# Binder design against an Acinetobacter RusA family crossover junction endodeoxyribonuclease

Target sequence: MNDELLWCEVLITPPSVNHYWIRGANKTNRLSKRAIHFVDVMKRFIEPAGYQGRVRVKIEYAPPDAKIRDIDNIVKPCFDALSKGGLILDDSQVDELLVKRLPSEKGGKLIIQVEKLKV

Starting minibinder: GKQYVFALKRYRGKLSPEQEEEIRERLEEVEDHIDEIVESLMRFRGLSSPEDKRAMRRKLRSMLRRAREALESGDEEGYLPVPLYLQ

Co-folded model of the target and the binder:
Amino acid sequence: MNDELLWCEVLITPPSVNHYWIRGANKTNRLSKRAIHFVDVMKRFIEPAGYQGRVRVKIEYAPPDAKIRDIDNIVKPCFDALSKGGLILDDSQVDELLVKRLPSEKGGKLIIQVEKLKV
Amino acid sequence: GKQYVFALKRYRGKLSPEQEEEIRERLEEVEDHIDEIVESLMRFRGLSSPEDKRAMRRKLRSMLRRAREALESGDEEGYLPVPLYLQ
């Protein structure tokens, strides 16, 4: 569709939001190693379009194993990758979000779709 | 650098000649190096069994087949394989 800014299917396990940032003794927030790595990977296929309008995001996630996980733990890392990769300028542009857990797959899998929303 | 992901990226709408060539080149590259890519994915994910290797190879071949079929059918969309290998 002409409104599609991104669709990708990536064989990766995204980091959990719970361990995404590290706060040092000097109150400096930094990305964890896993977060840096995840963003670096995602930037390889995110076009830096700098889209400024409203968007819809769909995230489908296949966990790497059967462990119990909150479905939303991977949302913020995905949004961060979209903004740091330059597809959008800021997470506040997201008006619609769908998150779906898929059956687990060894190694994990992530499908992200971003579409423009009509005014 | 480490090599530990494989992806498909979708181009929706009419493909430009540059996009078509990019997909063709990437498909050839991945197909020529598929065993190396499988081994890299296995190492990063901590997988080692022959069954896991066979399943990973089938997964990659399925993803590549989807990309080739879309390109050849002219369906106004394409899938770019993105192997993250070599430093």
């Amino acid at each position: 569709m002409n409104d599609e800014l991104l669709w990708c299917e990536v064989l990766i396990t995204p980091p959990s939001v719970n361990h995404y940032w590290i706060r040092g003794a000097n109150k400096t927030n930094r990305l964890s190693k896993r977060a840096i790595h995840f963003v670096d990977v995602m930037k390889r296929f995110i076009e830096p379009a700098g889209y400024q309008g409203r968007v819809r995001v769909k995230i489908e996630y296949a966990p790497p194993d059967a462990k119990i996980r909150d479905i939303d733990n991977i949302v913020k890392p995905c949004f961060d990758a979209l903004s740091k990769g330059g597809l959008i300028l800021d997470d506040s542009q997201v008006d619609e979000l769908l998150v779906k857990r898929l059956p687990s797959e060894k190694g994990g899998k992530l499908i992200i779709q971003v579409e423009k929303l009509k005014v | 650098g480490k090599q530990y992901v494989f992806a498909l990226k979708r181009y929706r709408g009419k493909l430009s000649p540059e996009q078509e060539e990019e997909i063709r080149e990437r498909l050839e590259e991945v197909e020529d190096h598929i065993d190396e890519i499988v081994e890299s994915l296995m190492r990063f994910r901590g997988l080692s069994s022959p069954e896991d290797k066979r399943a990973m190879r089938r997964k990659l071949r399925s993803m590549l087949r989807r990309a080739r079929e879309a390109l050849e059918s002219g369906d106004e969309e394409g899938y770019l394989p993105v192997p993250l290998y070599l430093q």

All structures here are predicted, and every change in binding is computed from them rather than measured.

## Mutant 1

Q: Binder R45 hydrogen-bonds to the target backbone at L11 and G107, and binder M63 rests against target E9 and L11. What do R45Y and M63N do?

A: They are predicted to weaken binding greatly. Y45 keeps those bonds and adds one to target I12, but N63 only grazes its partners. Losing methionine's long, nonpolar side chain may outweigh the added bond.

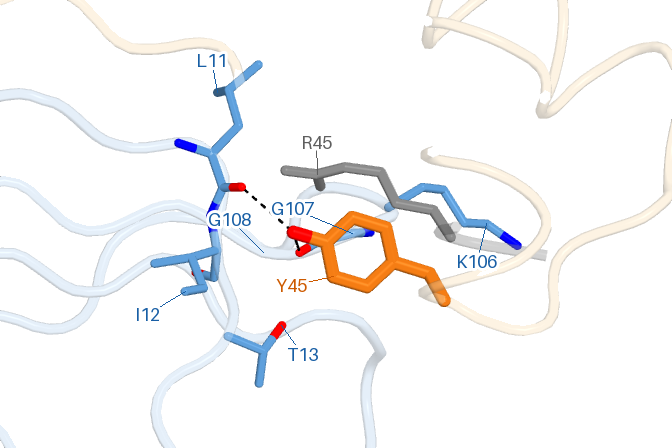
R45Y near target L11, I12 and G107, with the old side chain gray, the new one orange and target residues blue. These views use one predicted model apiece and draw its polar contacts as dashes; a bond that most other predictions lack is treated as absent in the text.

## Mutant 2

Q: Binder L47 and D52 touch target K106, D52 through a salt bridge, while binder Y79 lies against target W7. How do L47F, D52I and Y79A fare?

A: The modelled interface deteriorates sharply. F47 and I52 still touch the lysine but cannot pair with its charge, and A79 hardly reaches the tryptophan. Either loss could be responsible.

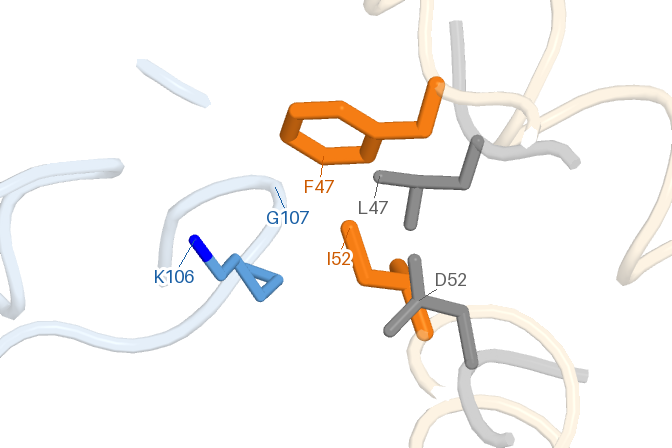
L47F and D52I beside target K106 and G107.

## Mutant 3

Q: Binder Y4 contacts target H37 and V41, D52 pairs with target K106, and Y79 meets target W7. What follows from Y4L, D52Y and Y79I?

A: A large predicted loss. L4 and I79 make no lasting contact, and Y52 trades the salt bridge for a backbone hydrogen bond to target G107. That bond probably cannot replace a charge pair and the lost aromatic contacts.

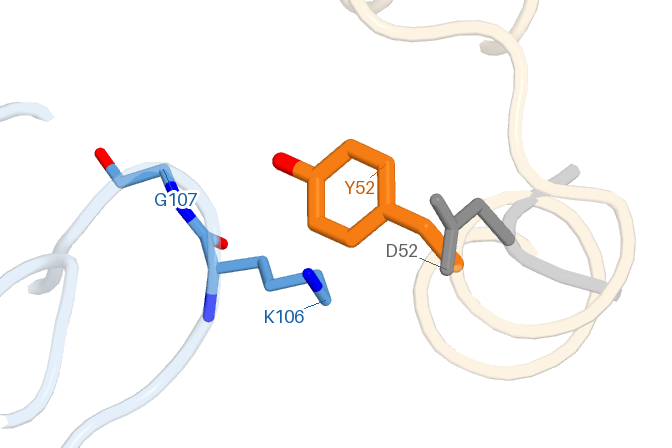
D52Y beside target K106 and G107.

## Mutant 4

Q: Binder K9 touches target F45 and pairs with target E47, R12 pairs with target E4, and L84 contacts target V41 and R44. What about K9L, R12P and L84I?

A: The modelled interface improves, and all three substitutions enter the running best. The salt bridges at 9 and 12 disappear, but L9 stays against target F45 and I84 now reaches it too. Nonpolar cover for that ring plausibly helps, though no substitution is tested alone.

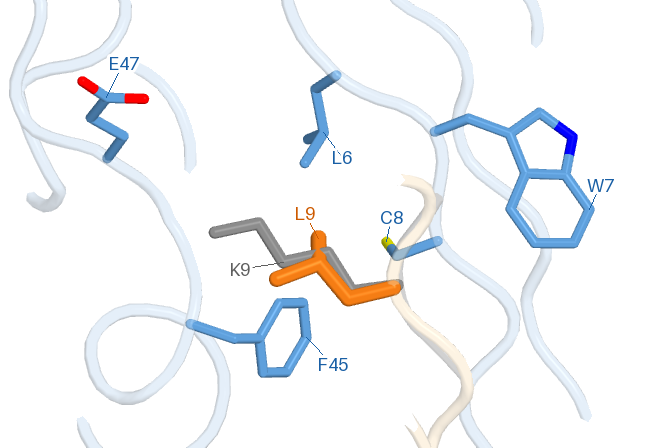
K9L near target F45 and E47.

## Mutant 5

Q: On the second helix, binder K59 touches target L11 and pairs with target E105, while M63 contacts target E9 and L11. How do K59R and M63Q compare?

A: This mutant is much less likely to bind, by the model. R59 keeps the salt bridge and Q63 hydrogen-bonds to target E9, but both leave target L11. Covering that leucine seems to matter more than adding a polar contact.

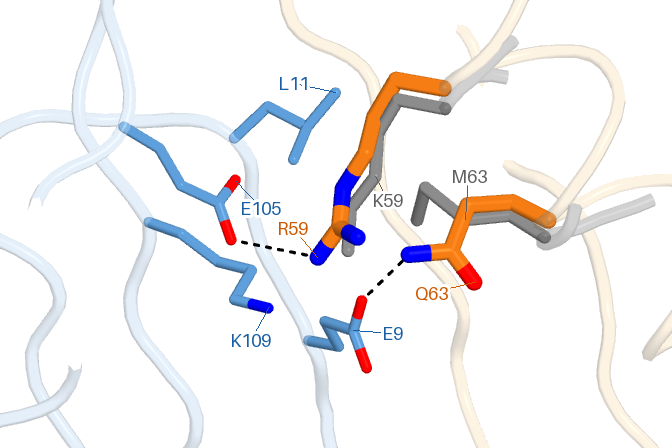
K59R and M63Q near target E9, L11 and E105.

## Mutant 6

Q: Binder R10 pairs with target E4 and lies along target W7, sharing a backbone hydrogen bond with it. K59 contacts target L11 and E105. What do R10N and K59L do?

A: They are expected to hurt badly, and the model cannot place the binder reliably. Each removes a positive charge facing a target glutamate, a possible cause.

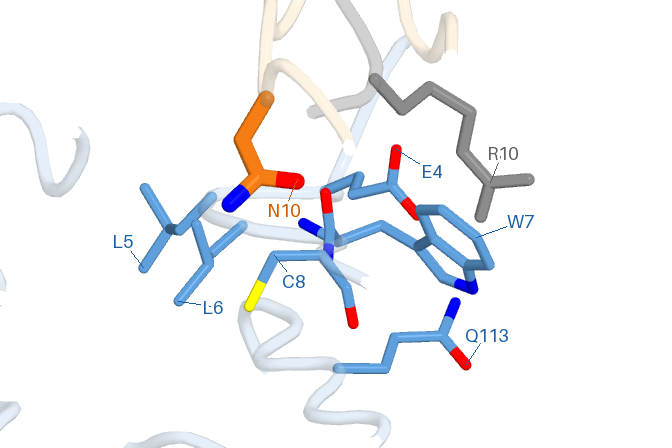
R10N near target E4 and W7, overlaid on the earlier pose.

## Mutant 7

Q: Binder L8 shares a backbone hydrogen bond with target E9, and K59 meets target L11 and E105. What is the effect of L8I and K59D?

A: Predicted binding weakens greatly. I8 preserves the backbone bond, whereas D59 loses contact with the target. Repulsion between the aspartate and target E105 is a likely contributor.

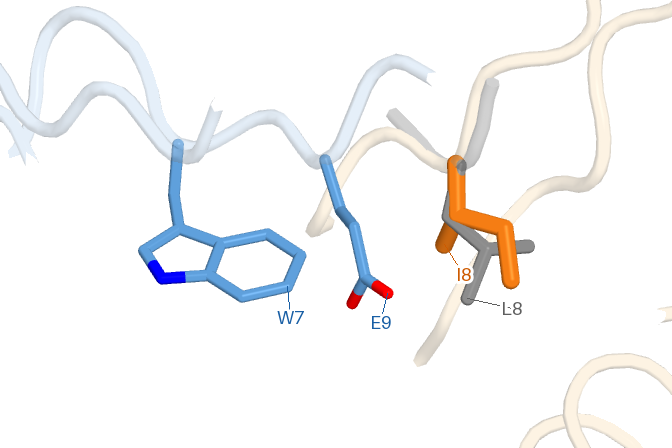
L8I beside target W7 and E9.

## Mutant 8

Q: Binder L9 rests on target F45, and binder F44 on target H37. How does the design respond to L9N and F44H?

A: With a large predicted loss and no dependable binding position. Both side chains become more polar, and asparagine in particular may be a poor partner for a phenylalanine ring.

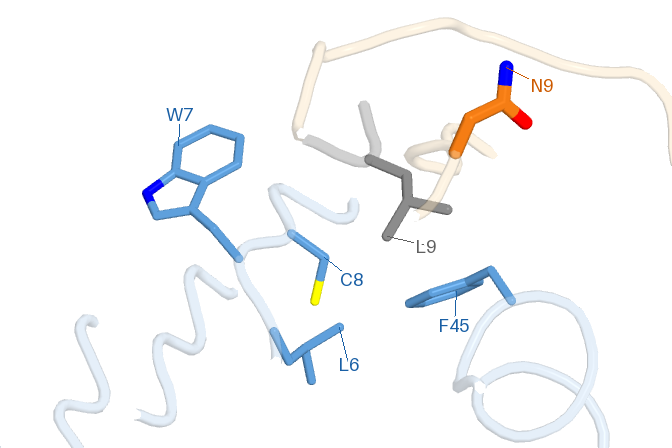
L9N near target F45, overlaid on the earlier pose.

## Mutant 9

Q: Binder R10 engages target E4 and W7, P12 brushes target N2 and E4, and R45 contacts target L11 and G107. What comes of R10S, P12L and R45K?

A: Binding becomes far less likely, by the model, and the pose is uncertain. Serine lacks arginine's reach and charge, while lysine offers fewer hydrogen-bond donors. Either might contribute.

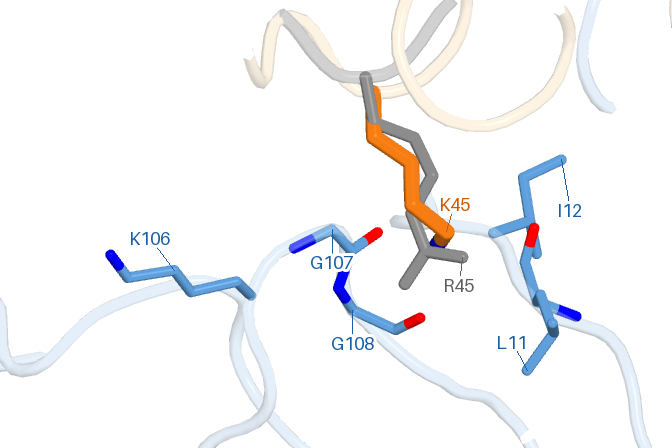
R45K near target L11 and G107, overlaid on the earlier pose.

## Mutant 10

Q: Binder F6 and L8 pair backbone to backbone with target L11 and E9, and F6 also leans on L11. What do F6Y and L8I bring?

A: A steep predicted loss, with no trustworthy pose. I8 kept its backbone bond in mutant 7, which casts some suspicion on tyrosine's added hydroxyl, but the cause remains unresolved.

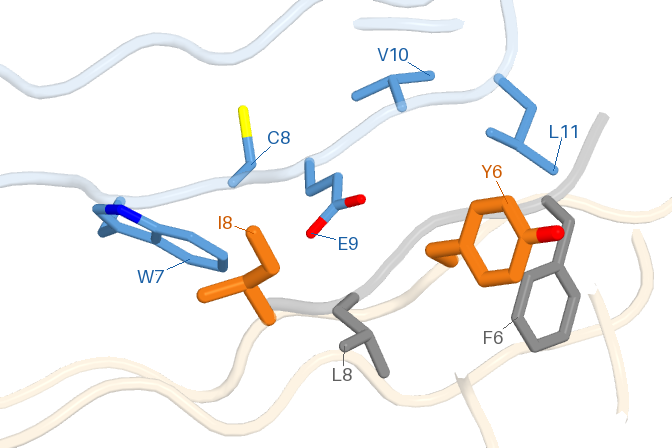
F6Y and L8I along target W7 to L11, overlaid on the earlier pose.

## Mutant 11

Q: Binder A7 touches target V10, while V82 currently has no lasting target contact. What happens with A7G and V82H?

A: They are predicted to strengthen binding, and both join the running best. H82 hydrogen-bonds to the backbone of target R44 and sits against target F45, while G7 only skims the target. Histidine's polar ring plausibly suits this spot, although glycine may share the credit.

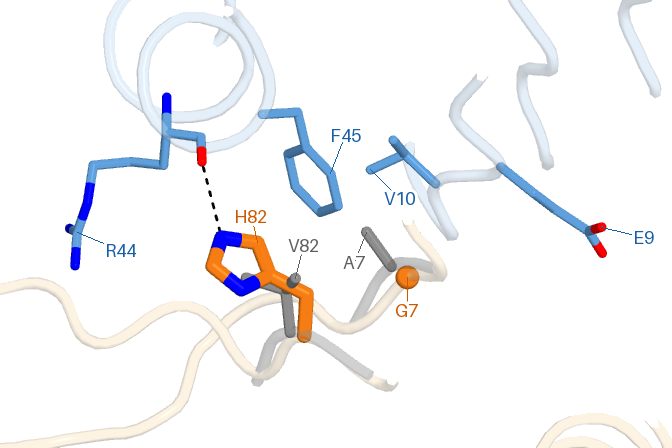
A7G and V82H near target V10, R44 and F45.

## Mutant 12

Q: Binder L41 grazes target L11, K59 contacts target L11 and E105, and I84 touches target R44 and F45. How do L41R, K59L and I84V fare?

A: They are expected to hurt severely, and no reliable pose emerges. Putting a charge near target L11, removing a salt bridge and shortening a nonpolar side chain are all possible causes.

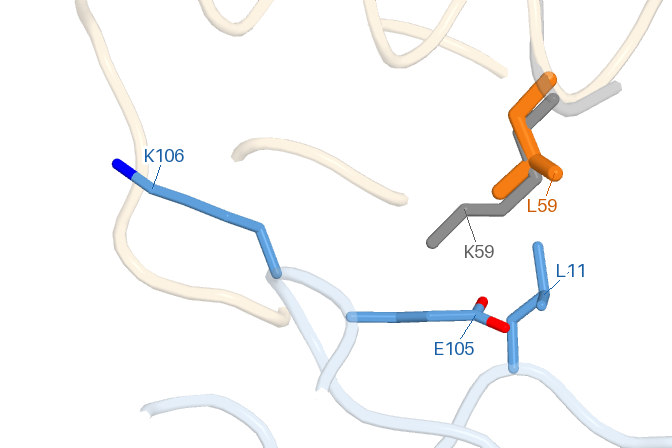
K59L near target L11 and E105, overlaid on the earlier pose.

## Mutant 13

Q: What do L41R and K59L, both near target L11, do when binder I84 is retained?

A: The predicted loss is again large and the pose uncertain. I84V is therefore not needed for the decline, and these two substitutions suffice.

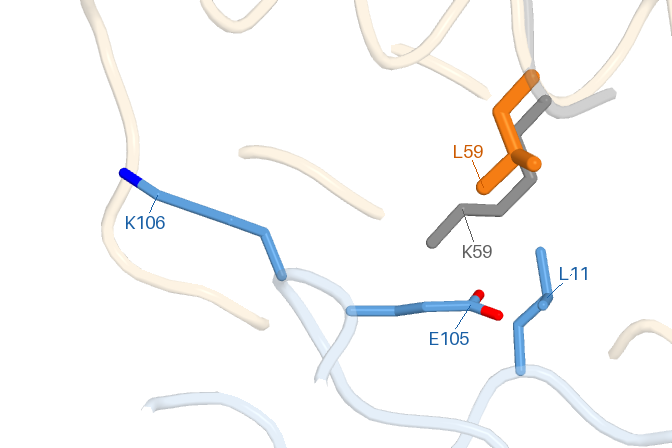
K59L beside target L11, E105 and K106, overlaid on the earlier pose.

## Mutant 14

Q: Binder E31 has no regular target contact, L41 brushes target L11, and I84 meets target R44 and F45. What about E31R, L41R and I84V?

A: The modelled interface deteriorates badly, with no settled pose even though K59 remains. L41R is common to this and the previous two mutants, suggesting that arginine suits this first-helix position poorly.

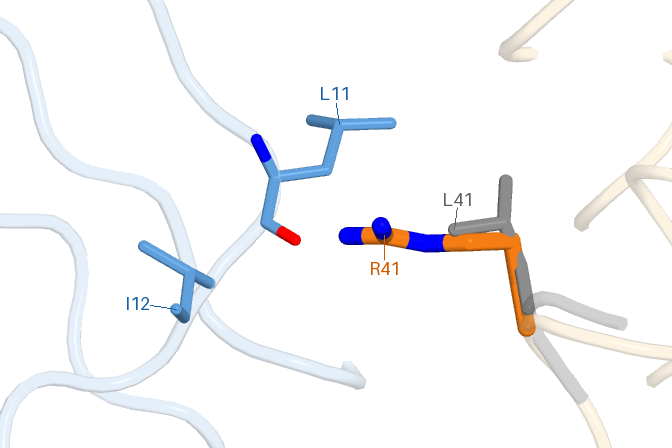
L41R near target L11 and I12, overlaid on the earlier pose.

## Mutant 15

Q: Binder K59 contacts target L11 and E105, and Y79 lies against target W7. What results from K59L and Y79D?

A: Binding is predicted to weaken greatly. L59 still touches target L11 but forms no salt bridge, D79 leaves the tryptophan, and binder I84 loses its contacts too. Nonpolar contact alone may be insufficient at 59, though Y79D clouds that reading.

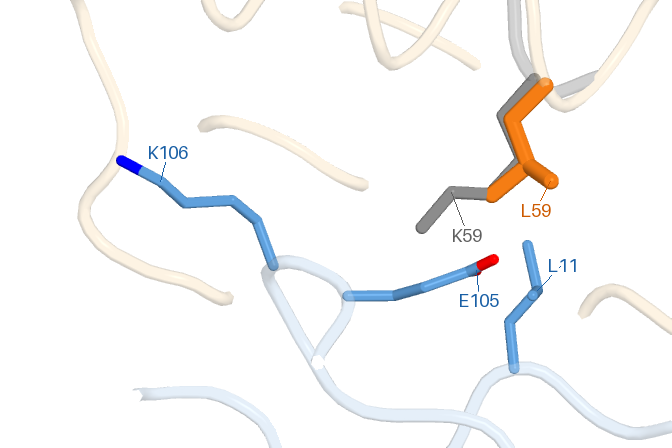
K59L among target L11, E105 and K106.

## Mutant 16

Q: Binder L41 grazes target L11, D52 pairs with target K106, and I84 touches target R44 and F45. How do L41I, D52E and I84F compare?

A: This mutant is far less likely to bind, by the model. E52 keeps the salt bridge and F84 adds target V41, while I41 loses its faint contact and binder F44 leaves target H37. These modest changes do not clearly explain the drop.

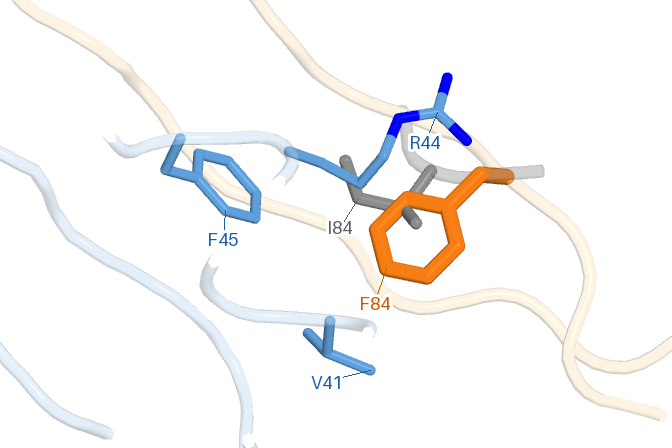
I84F beside target V41, R44 and F45.

## Mutant 17

Q: Binder G7 skims target E9, V10 and F45, R10 engages target E4 and W7, and Y85 has a backbone hydrogen bond to target R44. What do G7F, R10W and Y85E do?

A: They give a large predicted loss and an uncertain pose. Phenylalanine may crowd the paired strands, and tryptophan cannot replace arginine's charge.

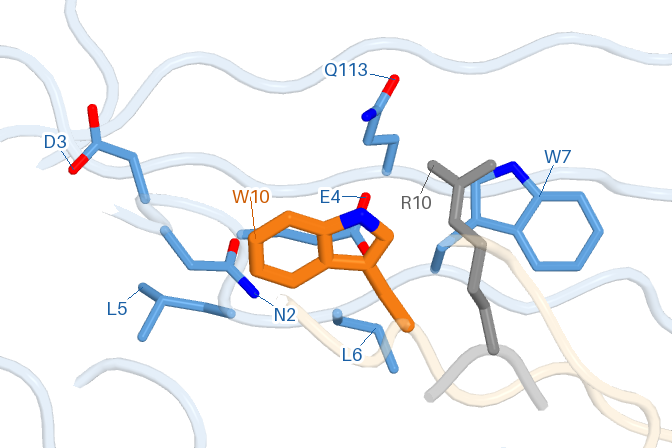
R10W near target E4 and W7, overlaid on the earlier pose.

## Mutant 18

Q: Binder P12 touches target N2 and E4, and binder F44 rests on target H37. What is the effect of P12V and F44R?

A: Predicted binding is essentially unchanged, so neither substitution is kept. V12 only brushes its partners, and R44 shifts toward target L11 and I12. Binder R45 and L47 lose their contacts with target G107 and K106, so those may be dispensable or offset by small gains elsewhere.

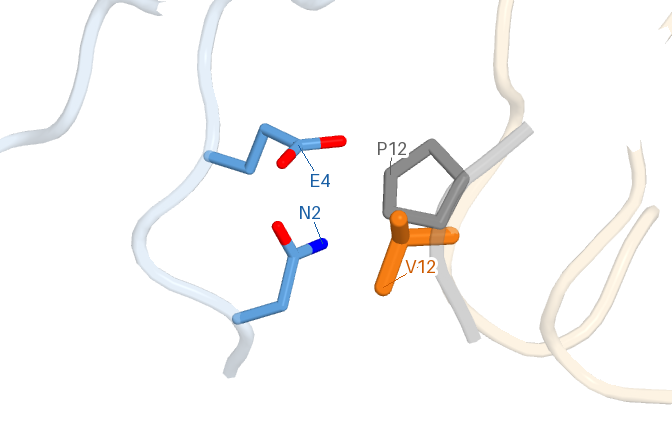
P12V beside target N2 and E4.

## The resulting design

Mutant 11 is the overall best, carrying A7G, K9L, R12P, V82H and L84I. Its interface is confidently modelled, and it is predicted to bind far better than the start.

Final sequence: GKQYVFGLLRYPGKLSPEQEEEIRERLEEVEDHIDEIVESLMRFRGLSSPEDKRAMRRKLRSMLRRAREALESGDEEGYLPHPIYLQ

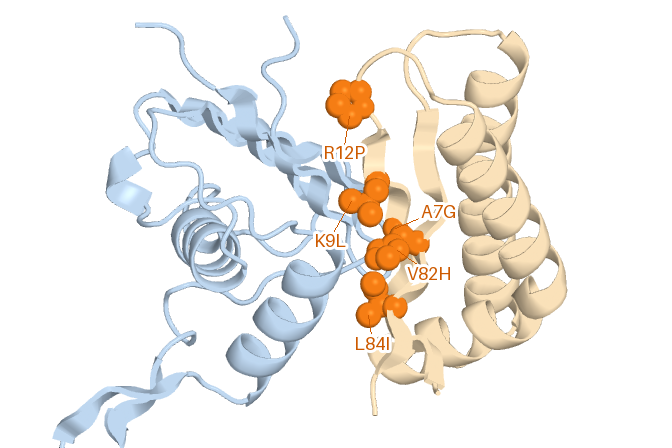
The final complex, with the target pale blue, the binder pale orange and changed side chains as orange spheres.

## What this target wants

The predictions favor a binder strand paired with target W7, E9 and L11 through the backbones of binder R10, L8 and F6. Around target R44 and F45, they favor nonpolar L9 and I84 plus a hydrogen-bonding ring at binder 82, with little bulk at 7. Target L11 appears to want nonpolar cover from binder F6, M63 and the stem of K59, and target W7 an aromatic partner at 79.

The favored charge pairs are binder R10 with target E4, K59 with target E105, and D52 with target K106. The starting salt bridges at binder 9 and 12 appear expendable.

The predictions argue against removing the favored charges, placing arginine at binder 41, or putting short polar side chains at 9 and 63. Because substitutions always came in groups, each preference remains an inference.